Engineer: The target is the head-to-tail stopper from Actinomycetes.

Target sequence: MDYSSIYGLEGVYLEDSYVLSILETPGRFVFVLDAVLTPEHSQYRPPRPGEQYCYEQAHLDFEEVTEICWLRKVFSESRDATGSVDLGNIDTLTSNGNRYTITGDWGEVEVLSSKRPRFRLQGP

Starting nanobody, numbered sequentially: QLQLVESGGGLVQAGGSMRLSCAASGTISNALLGWHRQAPGKQRELVAKIFTDVSEADDSVKGRFTISRDNTKNTVYLQMNSLKVEDTAVYYCAAFLGGFWIDVYWGQGTQVTVSS

The predicted pose of the binder on its target:
């Protein structure tokens, strides 16, 4: 099951959205995003000069996480001494029951949660 | 424009503890916040980050350093325990705030020197 069926992801195009940070702790797993909105999204606006898409800061927040299993992890927190925050995109986000599988250039992770993840825009 | 001011650095003996503070001139409740450090001759590296109530320390300091925040004071903290000479560096507070691309705000830095 792909991400289009997940709450709040109508009008969000994750494959061209940028992952700015991934934070994990017991019970929580969070993607901080520069997210691409499509015209179907209620907060869509025309792209700004010089931008290909409508980009908005957002996060995808997994709550009540009972398990986090990294199948592949190809980024290091210590590699970017300048504070560069571009880990690549979310290439896939799929679910099977309570198990979510998320992949990108940064790796592949399974997140087990009884709650659907929440997508939230960061207001100005 | 957001301003960040670090404090709390100084000289400390190896094995000791120190807490850094970073005061922001505005609300940081929805920001991605971090502490970075730069040792002499090395690149600046991430030490710890926090977003909302979720925090993570870099593997090199995990178990010794803890990032935290107090939204009522617009302040981010770095508690450093079991300090090592290798932790000697200038420590910088950073905030990633909403903007159209990358709006990263940096403090001026505070020196931490760990003596043996």
């Amino acid at each position: 099951m792909d991400y289009s069926s997940i709450y709040g992801l109508e009008g969000v195009y994750l494959e061209d959205s940028y992952v700015l940070s991934i934070l994990e702790t017991p019970g929580r797993f969070v993607f901080v995003l520069d997210a691409v909105l499509t015209p179907e999204h209620s907060q869509y606006r025309p792209p700004r000069p010089g931008e290909q898409y409508c980009y908005e800061q957002a996060h995808l927040d997994f709550e009540e996480v009972t398990e986090i299993c990294w199948l592949r992890k190809v980024f290091s927190e210590s590699r970017d001494a300048t504070g560069s925050v571009d880990l690549g995109n979310i290439d896939t986000l799929t679910s099977n029951g309570n198990r979510y599988t998320i992949t990108g250039d940064w790796g592949e992770v399974e997140v087990l949660s009884s709650k659907r993840p929440r997508f939230r825009l960061q207001g100005p | 424009q957001l301003q960040l001011v670090e404090s709390g650095g100084g000289l400390v003996q190896a094995g000791g503890s120190m807490r850094l503070s970073c005061a922001a001139s505005g609300t940081i409740s929805n920001a991605l916040l971090g502490w970075h450090r730069q040792a002499p001759g090395k690149q600046r590296e991430l030490v710890a980050k926090i977003f909302t109530d979720v925090s993570e320390a870099d593997d090199s300091v995990k178990g010794r350093f803890t990032i935290s925040r107090d939204n009522t004071k617009n302040t981010v903290y770095l508690q450093m325990n079991s300090l090592k000479v290798e932790d000697t560096a200038v420590y910088y507070c950073a905030a990633f705030l909403g903007g159209f691309w990358i709006d990263v705000y940096w403090g001026q830095g505070t020196q931490v020197t760990v003596s043996s």

Analyst: Every structure and binding outcome here comes from computation rather than experiment.

Engineer: What does N30H+V54Y do to the nanobody?

Analyst: It is predicted to weaken binding greatly, and no reliable pose emerges. In CDR2, Val54 lies against the target's Leu23, Thr25 and Val30, while Asn30 in CDR1 only grazes target Gln122 and Gly123. Tyrosine may be too bulky, though either mutation could be responsible. The starting design remains the template.

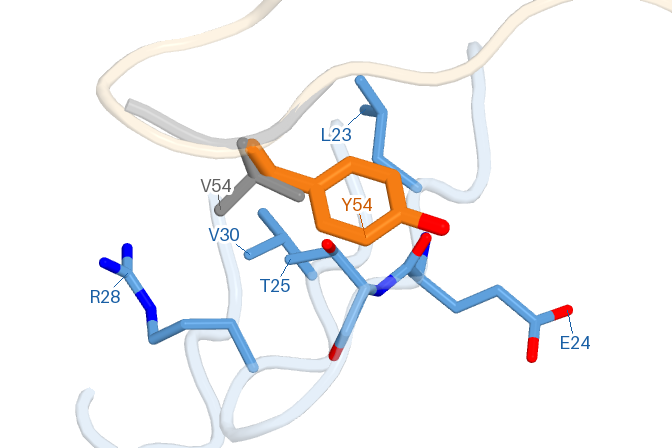
V54Y laid onto the template's pose near target Leu23, Thr25 and Val30, with the old side chain gray, the new one orange and target residues blue. Throughout, dashed lines are the polar contacts of just the one model drawn; some don't hold up in repeat predictions, and the text doesn't count them.

Engineer: What about F51T?

Analyst: The modelled interface deteriorates sharply. Phe51 in CDR2 rests on the target's Leu23, Val32, His59 and Gln122. Threonine probably cannot cover that surface, although the candidate's placement is uncertain.

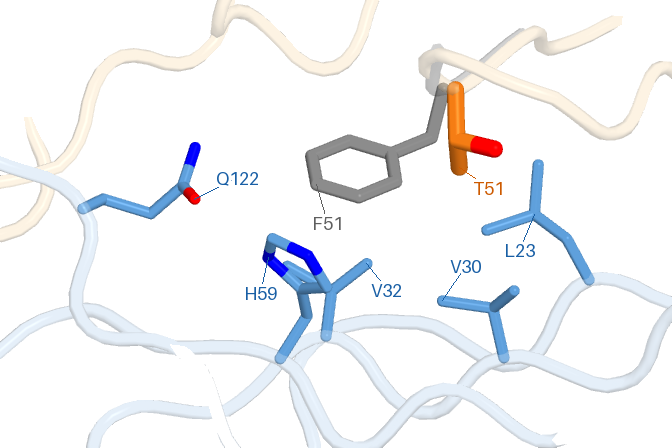
F51T laid onto the template's pose beside target Leu23, Val32, His59 and Gln122.

Engineer: How does V54H+F100W fare?

Analyst: It is computed to be highly unfavorable, with no dependable pose. Histidine brings a larger, more polar group to Val54's mostly hydrophobic site, and tryptophan enlarges the CDR3 ring that leans on target Arg48. Either could spoil the fit.

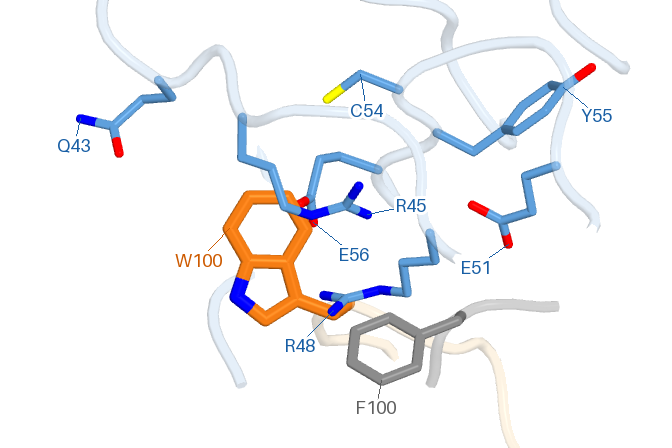
F100W laid onto the template's pose near target Arg48, Glu51 and Tyr55.

Engineer: And I50V?

Analyst: Predicted binding is essentially unchanged, so the template stays. Isoleucine and valine both just brush target Leu23, which suggests that the extra carbon contributes little.

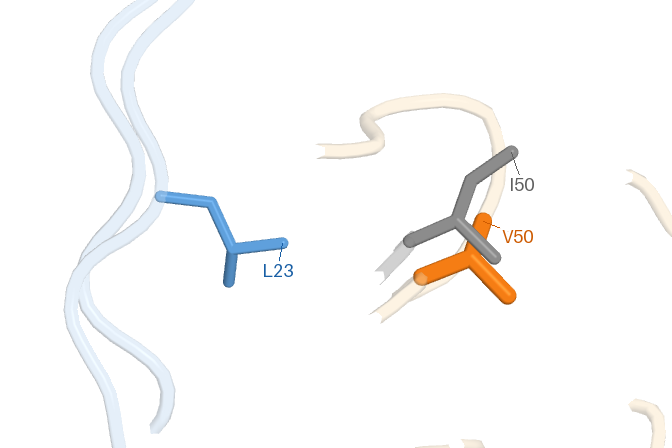
I50V beside target Leu23.

Engineer: What happens with G98S+F100P?

Analyst: The pair is computed to be about neutral and is not kept. Gly98's backbone hydrogen bond to target Gln57 gives way to serine packing on the same residue. Phe100's contact with target Arg48 goes, and proline merely skims target Glu51. The aromatic ring may be dispensable there.

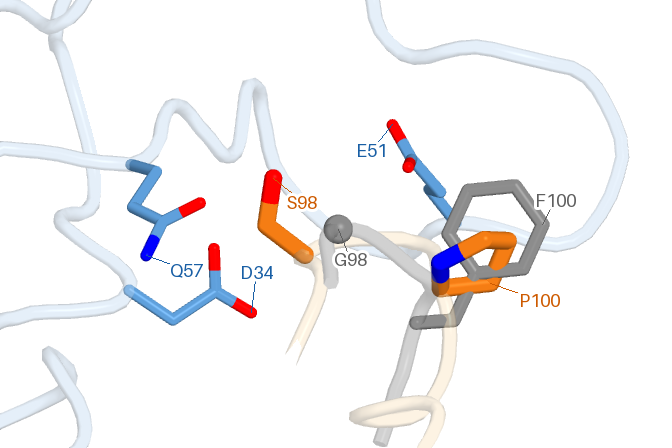
G98S+F100P near target Asp34, Glu51 and Gln57, with the old binder laid onto the new pose.

Engineer: What does G99Y give?

Analyst: This candidate is expected to be a weaker binder. Gly99 has only a faint contact with target Gln57, and the tyrosine version cannot be placed with confidence. CDR3 may need glycine's small size or backbone freedom here.

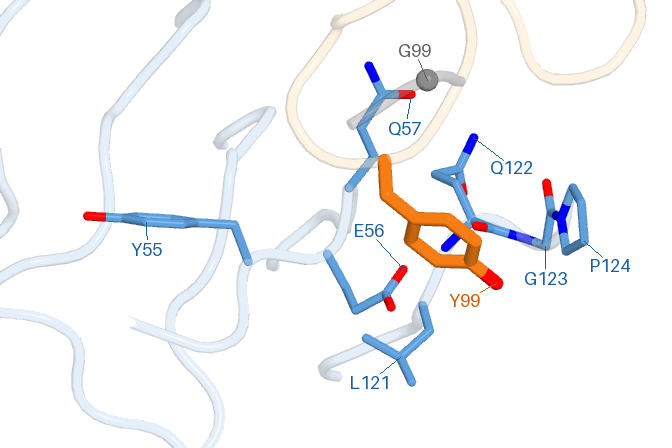
G99Y laid onto the template's pose near target Glu56, Gln57 and Gln122.

Engineer: How about I50Y?

Analyst: It is predicted to weaken binding, leaving the pose unresolved. Ile50's light touch on target Leu23 hardly explains that. Since valine is tolerated, a large ring might disturb the nanobody's own packing around CDR2.

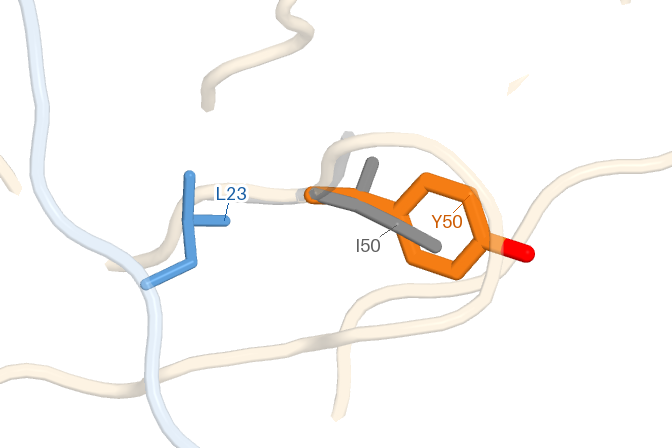
I50Y laid onto the template's pose beside target Leu23.

Engineer: And F51N+V54S?

Analyst: The modelled interface deteriorates severely, and no trustworthy pose remains. Two hydrophobic side chains covering the target's Leu23, Val30 and Val32 become smaller and polar. They probably shield that patch poorly, though their effects cannot be separated.

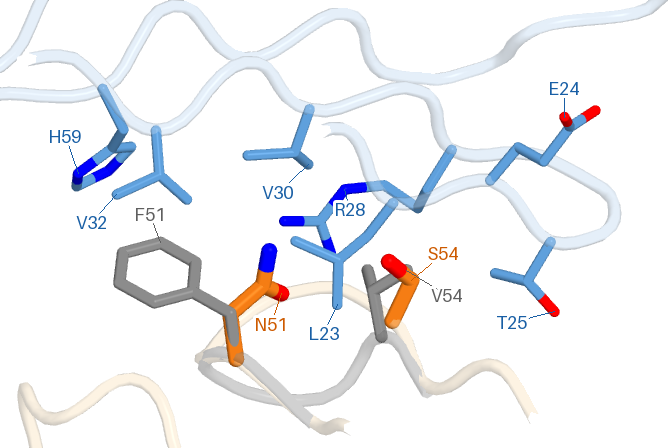
F51N+V54S laid onto the template's pose near target Leu23, Thr25, Val30 and Val32.

Engineer: What comes of F100G?

Analyst: It is predicted to strengthen binding, and this candidate becomes the template. Phenylalanine's packing on target Arg48 is exchanged for backbone hydrogen bonds, from Gly100 to target Asp34 and from Gly99 to target Arg48. Glycine can adopt backbone angles that other residues resist, which plausibly lets the loop settle against these charged groups.

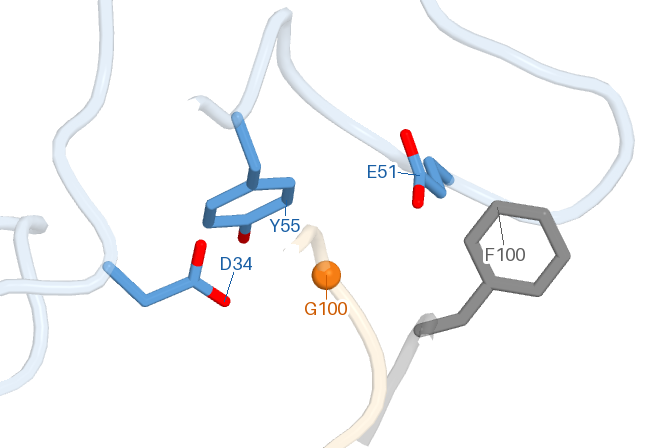
F100G near target Asp34, Glu51 and Tyr55, with the old binder laid onto the new pose.

Engineer: What does F96V do on that template?

Analyst: The modelled interface improves, so the mutation is carried forward. Phe96 sits against target Val85, whereas valine only grazes target Gln57, and the binder's Lys49 stops packing on target Glu77. The contacts do not explain the gain, though a smaller side chain might ease crowding.

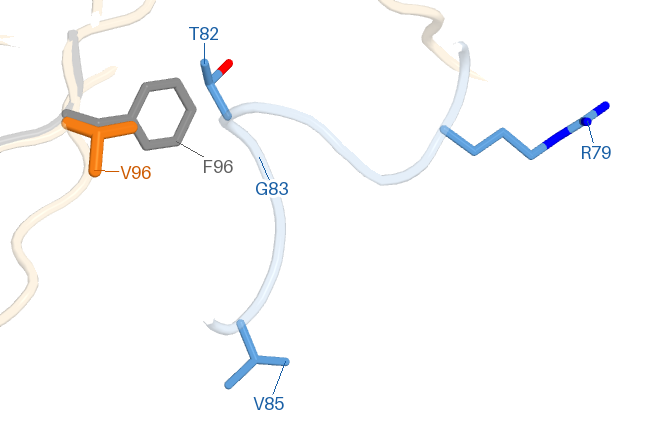
F96V near target Arg79, Thr82, Gly83 and Val85.

Engineer: How does K49L compare?

Analyst: It is expected to be a far weaker binder, with no convincing pose. Lys49 hydrogen-bonds to the target's Ser21 and Ile22 backbone while lying against its Leu23. Leucine offers hydrophobic surface but no side-chain donor, so losing those bonds is the likely cost.

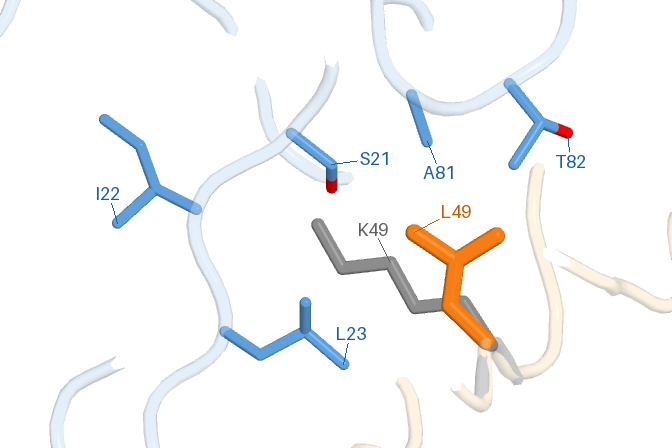
K49L laid onto the template's pose beside target Ser21, Ile22 and Leu23.

Engineer: And K49S+V96E?

Analyst: That is computed to be strongly unfavorable, and the binding mode is again uncertain. Serine is probably too short to reach lysine's partners. Glutamate replaces a valine in marginal contact with target Gln57 and may bury a charge near target Leu20. Both could contribute.

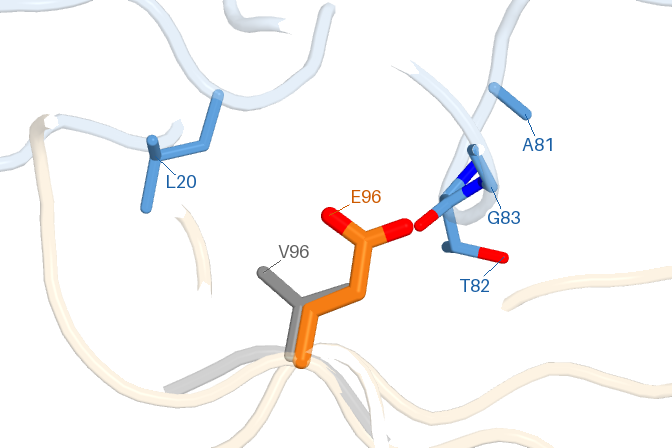
V96E laid onto the template's pose near target Leu20, Ala81, Thr82 and Gly83.

Engineer: What about W101G+V104T?

Analyst: The modelled interface holds about level, and the template is unchanged. Trp101 brushes target Glu51, while its replacement brushes target Asp34. Val104's slight contact with target Thr82 disappears with threonine. Neither original side chain seems to contribute much.

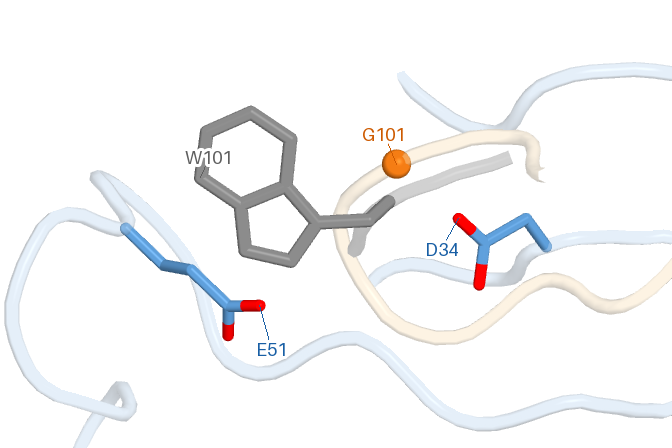
W101G near target Asp34 and Glu51.

Engineer: What is the result of S29Y+F51Y?

Analyst: The pair is computed to be favorable, and both join the template. Tyr51 keeps phenylalanine's packing on the target's Val32, His59 and Gln122 but loses that on its Gln57. Tyr29, like serine, only skims target Gln122. Elsewhere, binder Arg44 picks up target Ala81, and binder Glu56 stops packing on target Glu24. Retaining a ring at 51 probably preserves the fit, but the contacts do not show which mutation supplies the gain.

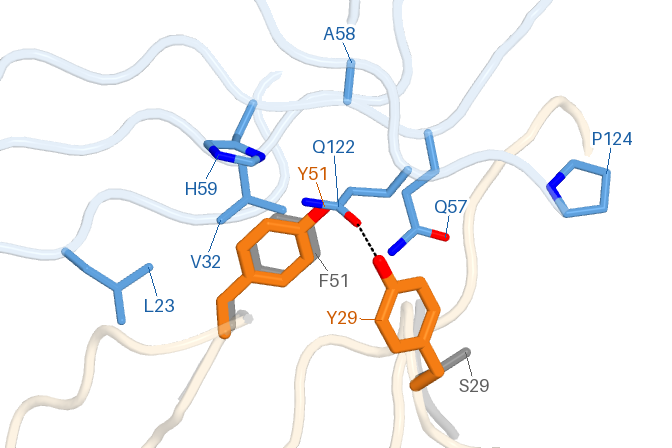
S29Y+F51Y near target Val32, Gln57, His59 and Gln122.

Engineer: How does I102R turn out?

Analyst: It is predicted to weaken binding and is set aside. Ile102 rests on target Leu20. Arginine keeps that contact, adds target Tyr18 and forms a salt bridge with target Asp34, so the contacts alone do not account for the loss. Stripping water from the new charge may cost more than the bridge repays.

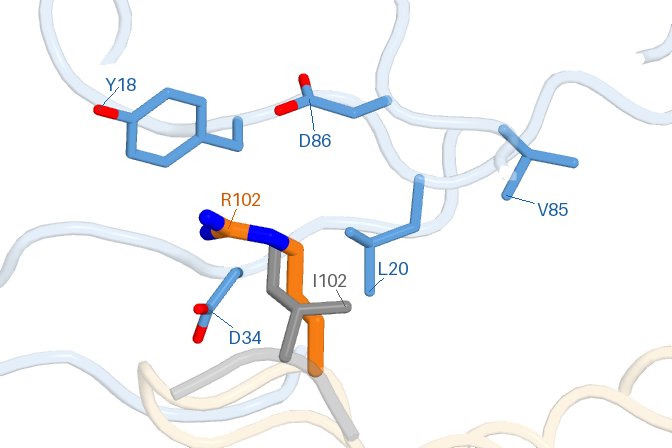
I102R beside target Tyr18, Leu20 and Asp34.

Engineer: And G100D?

Analyst: The modelled interface deteriorates greatly. Aspartate finds no lasting partner, and the backbone hydrogen bonds from Gly100 to target Asp34 and from Gly99 to target Arg48 both vanish. A side chain probably alters the loop's shape, and repulsion from Asp34 may add to the penalty.

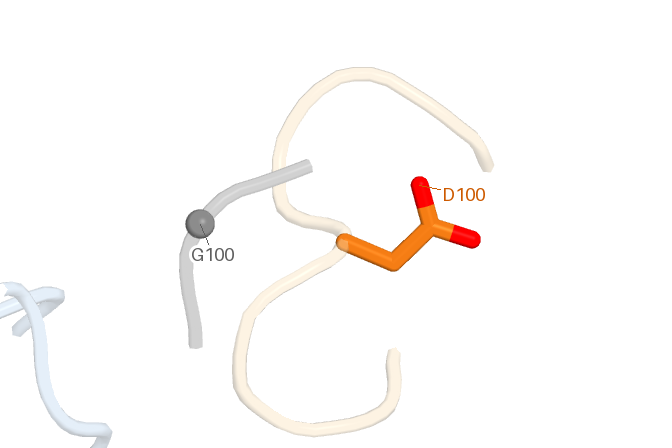
G100D, with the old binder laid onto the new pose and no target residue near enough to draw.

Engineer: What does W101D+I102R do?

Analyst: This candidate is expected to be a stronger binder and becomes the template. Arg102 again extends isoleucine's contact with target Leu20 to the target's Tyr18 and Asp34, now packing against Asp34 as well as forming the salt bridge. Asp101 only grazes that residue, where tryptophan grazes target Pro49 and Glu51. The binder's Tyr51 and Thr52 gain packing on target Gln57 and Gln122 respectively, while its Arg44 leaves target Ala81.

Since I102R alone is computed to be unfavorable on the same template, W101D makes the difference when arginine is present, perhaps by balancing the loop's charge. Its effect without arginine is unknown.

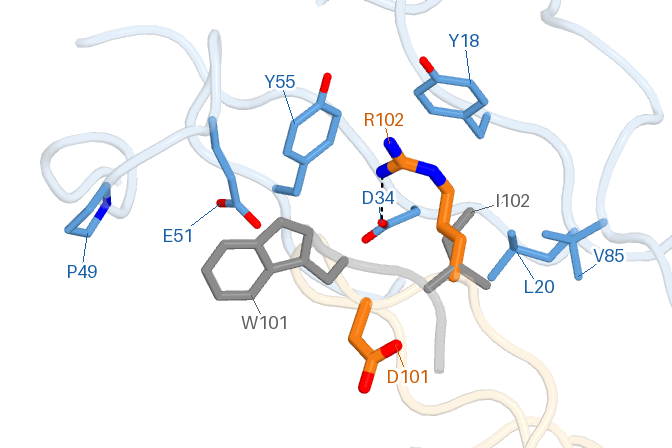
W101D+I102R near target Tyr18, Leu20, Asp34 and Glu51.

Engineer: What about G99F?

Analyst: It is computed to be unfavorable. Gly99's backbone hydrogen bonds to the target's Asp34 and Arg48 are traded for packing on its Gln57, and binder Arg102 no longer packs against Asp34. As with tyrosine here, a bulky ring seems a poor substitute for glycine.

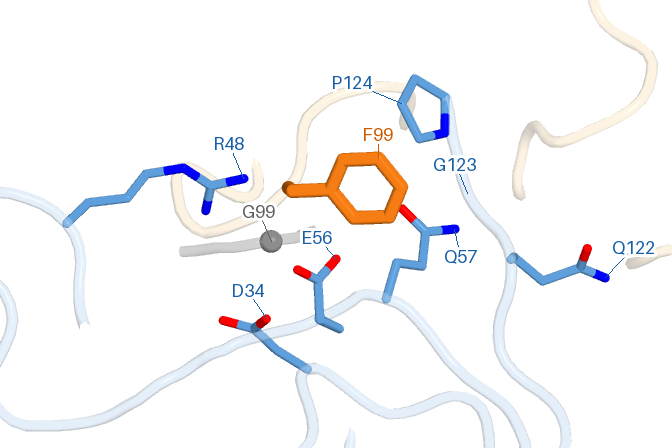
G99F near target Asp34, Arg48 and Gln57.

Engineer: How does G100V fare?

Analyst: It is predicted to weaken binding substantially. Valine packs against target Glu51, but binder positions 99 and 100 both lose their backbone bonds to target Asp34. The binder's Tyr51 shifts from target Gln57 to Gln122, its Thr52 loses Gln122, and its Glu56 nears the like-charged target Glu77. A new hydrogen bond from binder Asn30 to the backbone of target Gly123 apparently cannot compensate. With both valine and aspartate disfavored, the loss of glycine looks more important than charge.

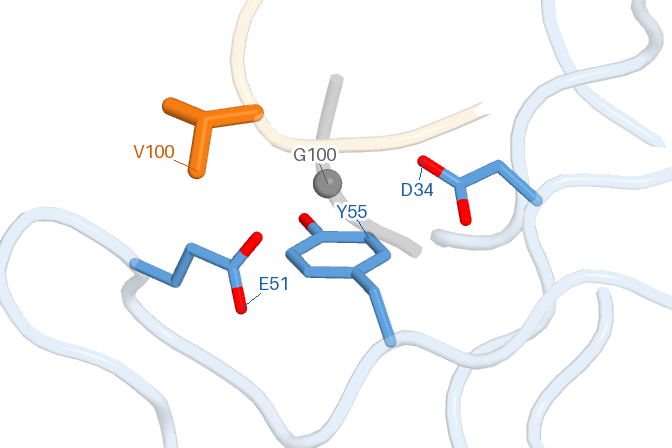
G100V near target Asp34, Glu51 and Tyr55.

Engineer: Which design ranks highest overall?

Analyst: The template carrying S29Y+F51Y+F96V+F100G+W101D+I102R. It is expected to be a much stronger binder than the start, and its interface is modelled with confidence.

Its sequence is: QLQLVESGGGLVQAGGSMRLSCAASGTIYNALLGWHRQAPGKQRELVAKIYTDVSEADDSVKGRFTISRDNTKNTVYLQMNSLKVEDTAVYYCAAVLGGGDRDVYWGQGTQVTVSS

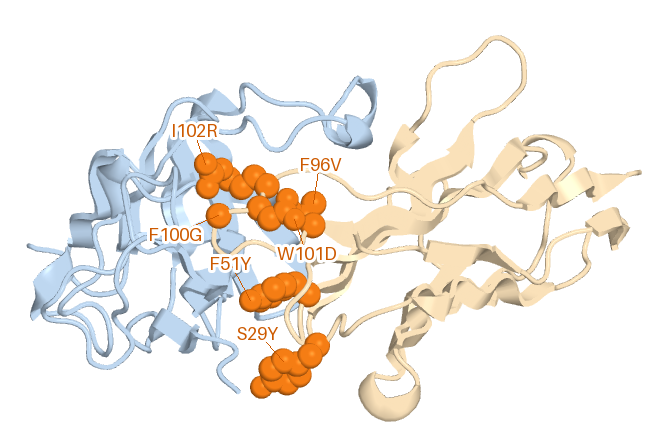
The whole final complex, with the target pale blue, the binder pale orange and side chains that differ from the start as orange spheres.

Engineer: What does this target want from a binder?

Analyst: In CDR2, the predictions favor lysine at 49, which bonds to the target's Ser21 and Ile22 backbone and, in the final model, forms a salt bridge with its Glu77. They favor an aromatic ring at 51 over target Val32 and His59. Valine at 54 appears to suit target Leu23, Thr25 and Val30, though it is only ever replaced alongside another mutation. Binder Asp53 pairs with target Arg28 but is never varied.

In CDR3, they favor glycines at 99 and 100, whose backbone reaches target Asp34 and Arg48, and valine over phenylalanine at 96. Arginine at 102, against target Tyr18, Leu20 and Asp34, is favored with aspartate at 101 but not by itself.

The predictions argue against removing Lys49, putting small polar residues at 51, adding large rings at 50 or 99, or restoring a side chain at 100. Overall, they favor hydrophobic cover on the target's strands, a lysine anchor beside it, and a glycine-rich loop that can bring its backbone close to the charged surface.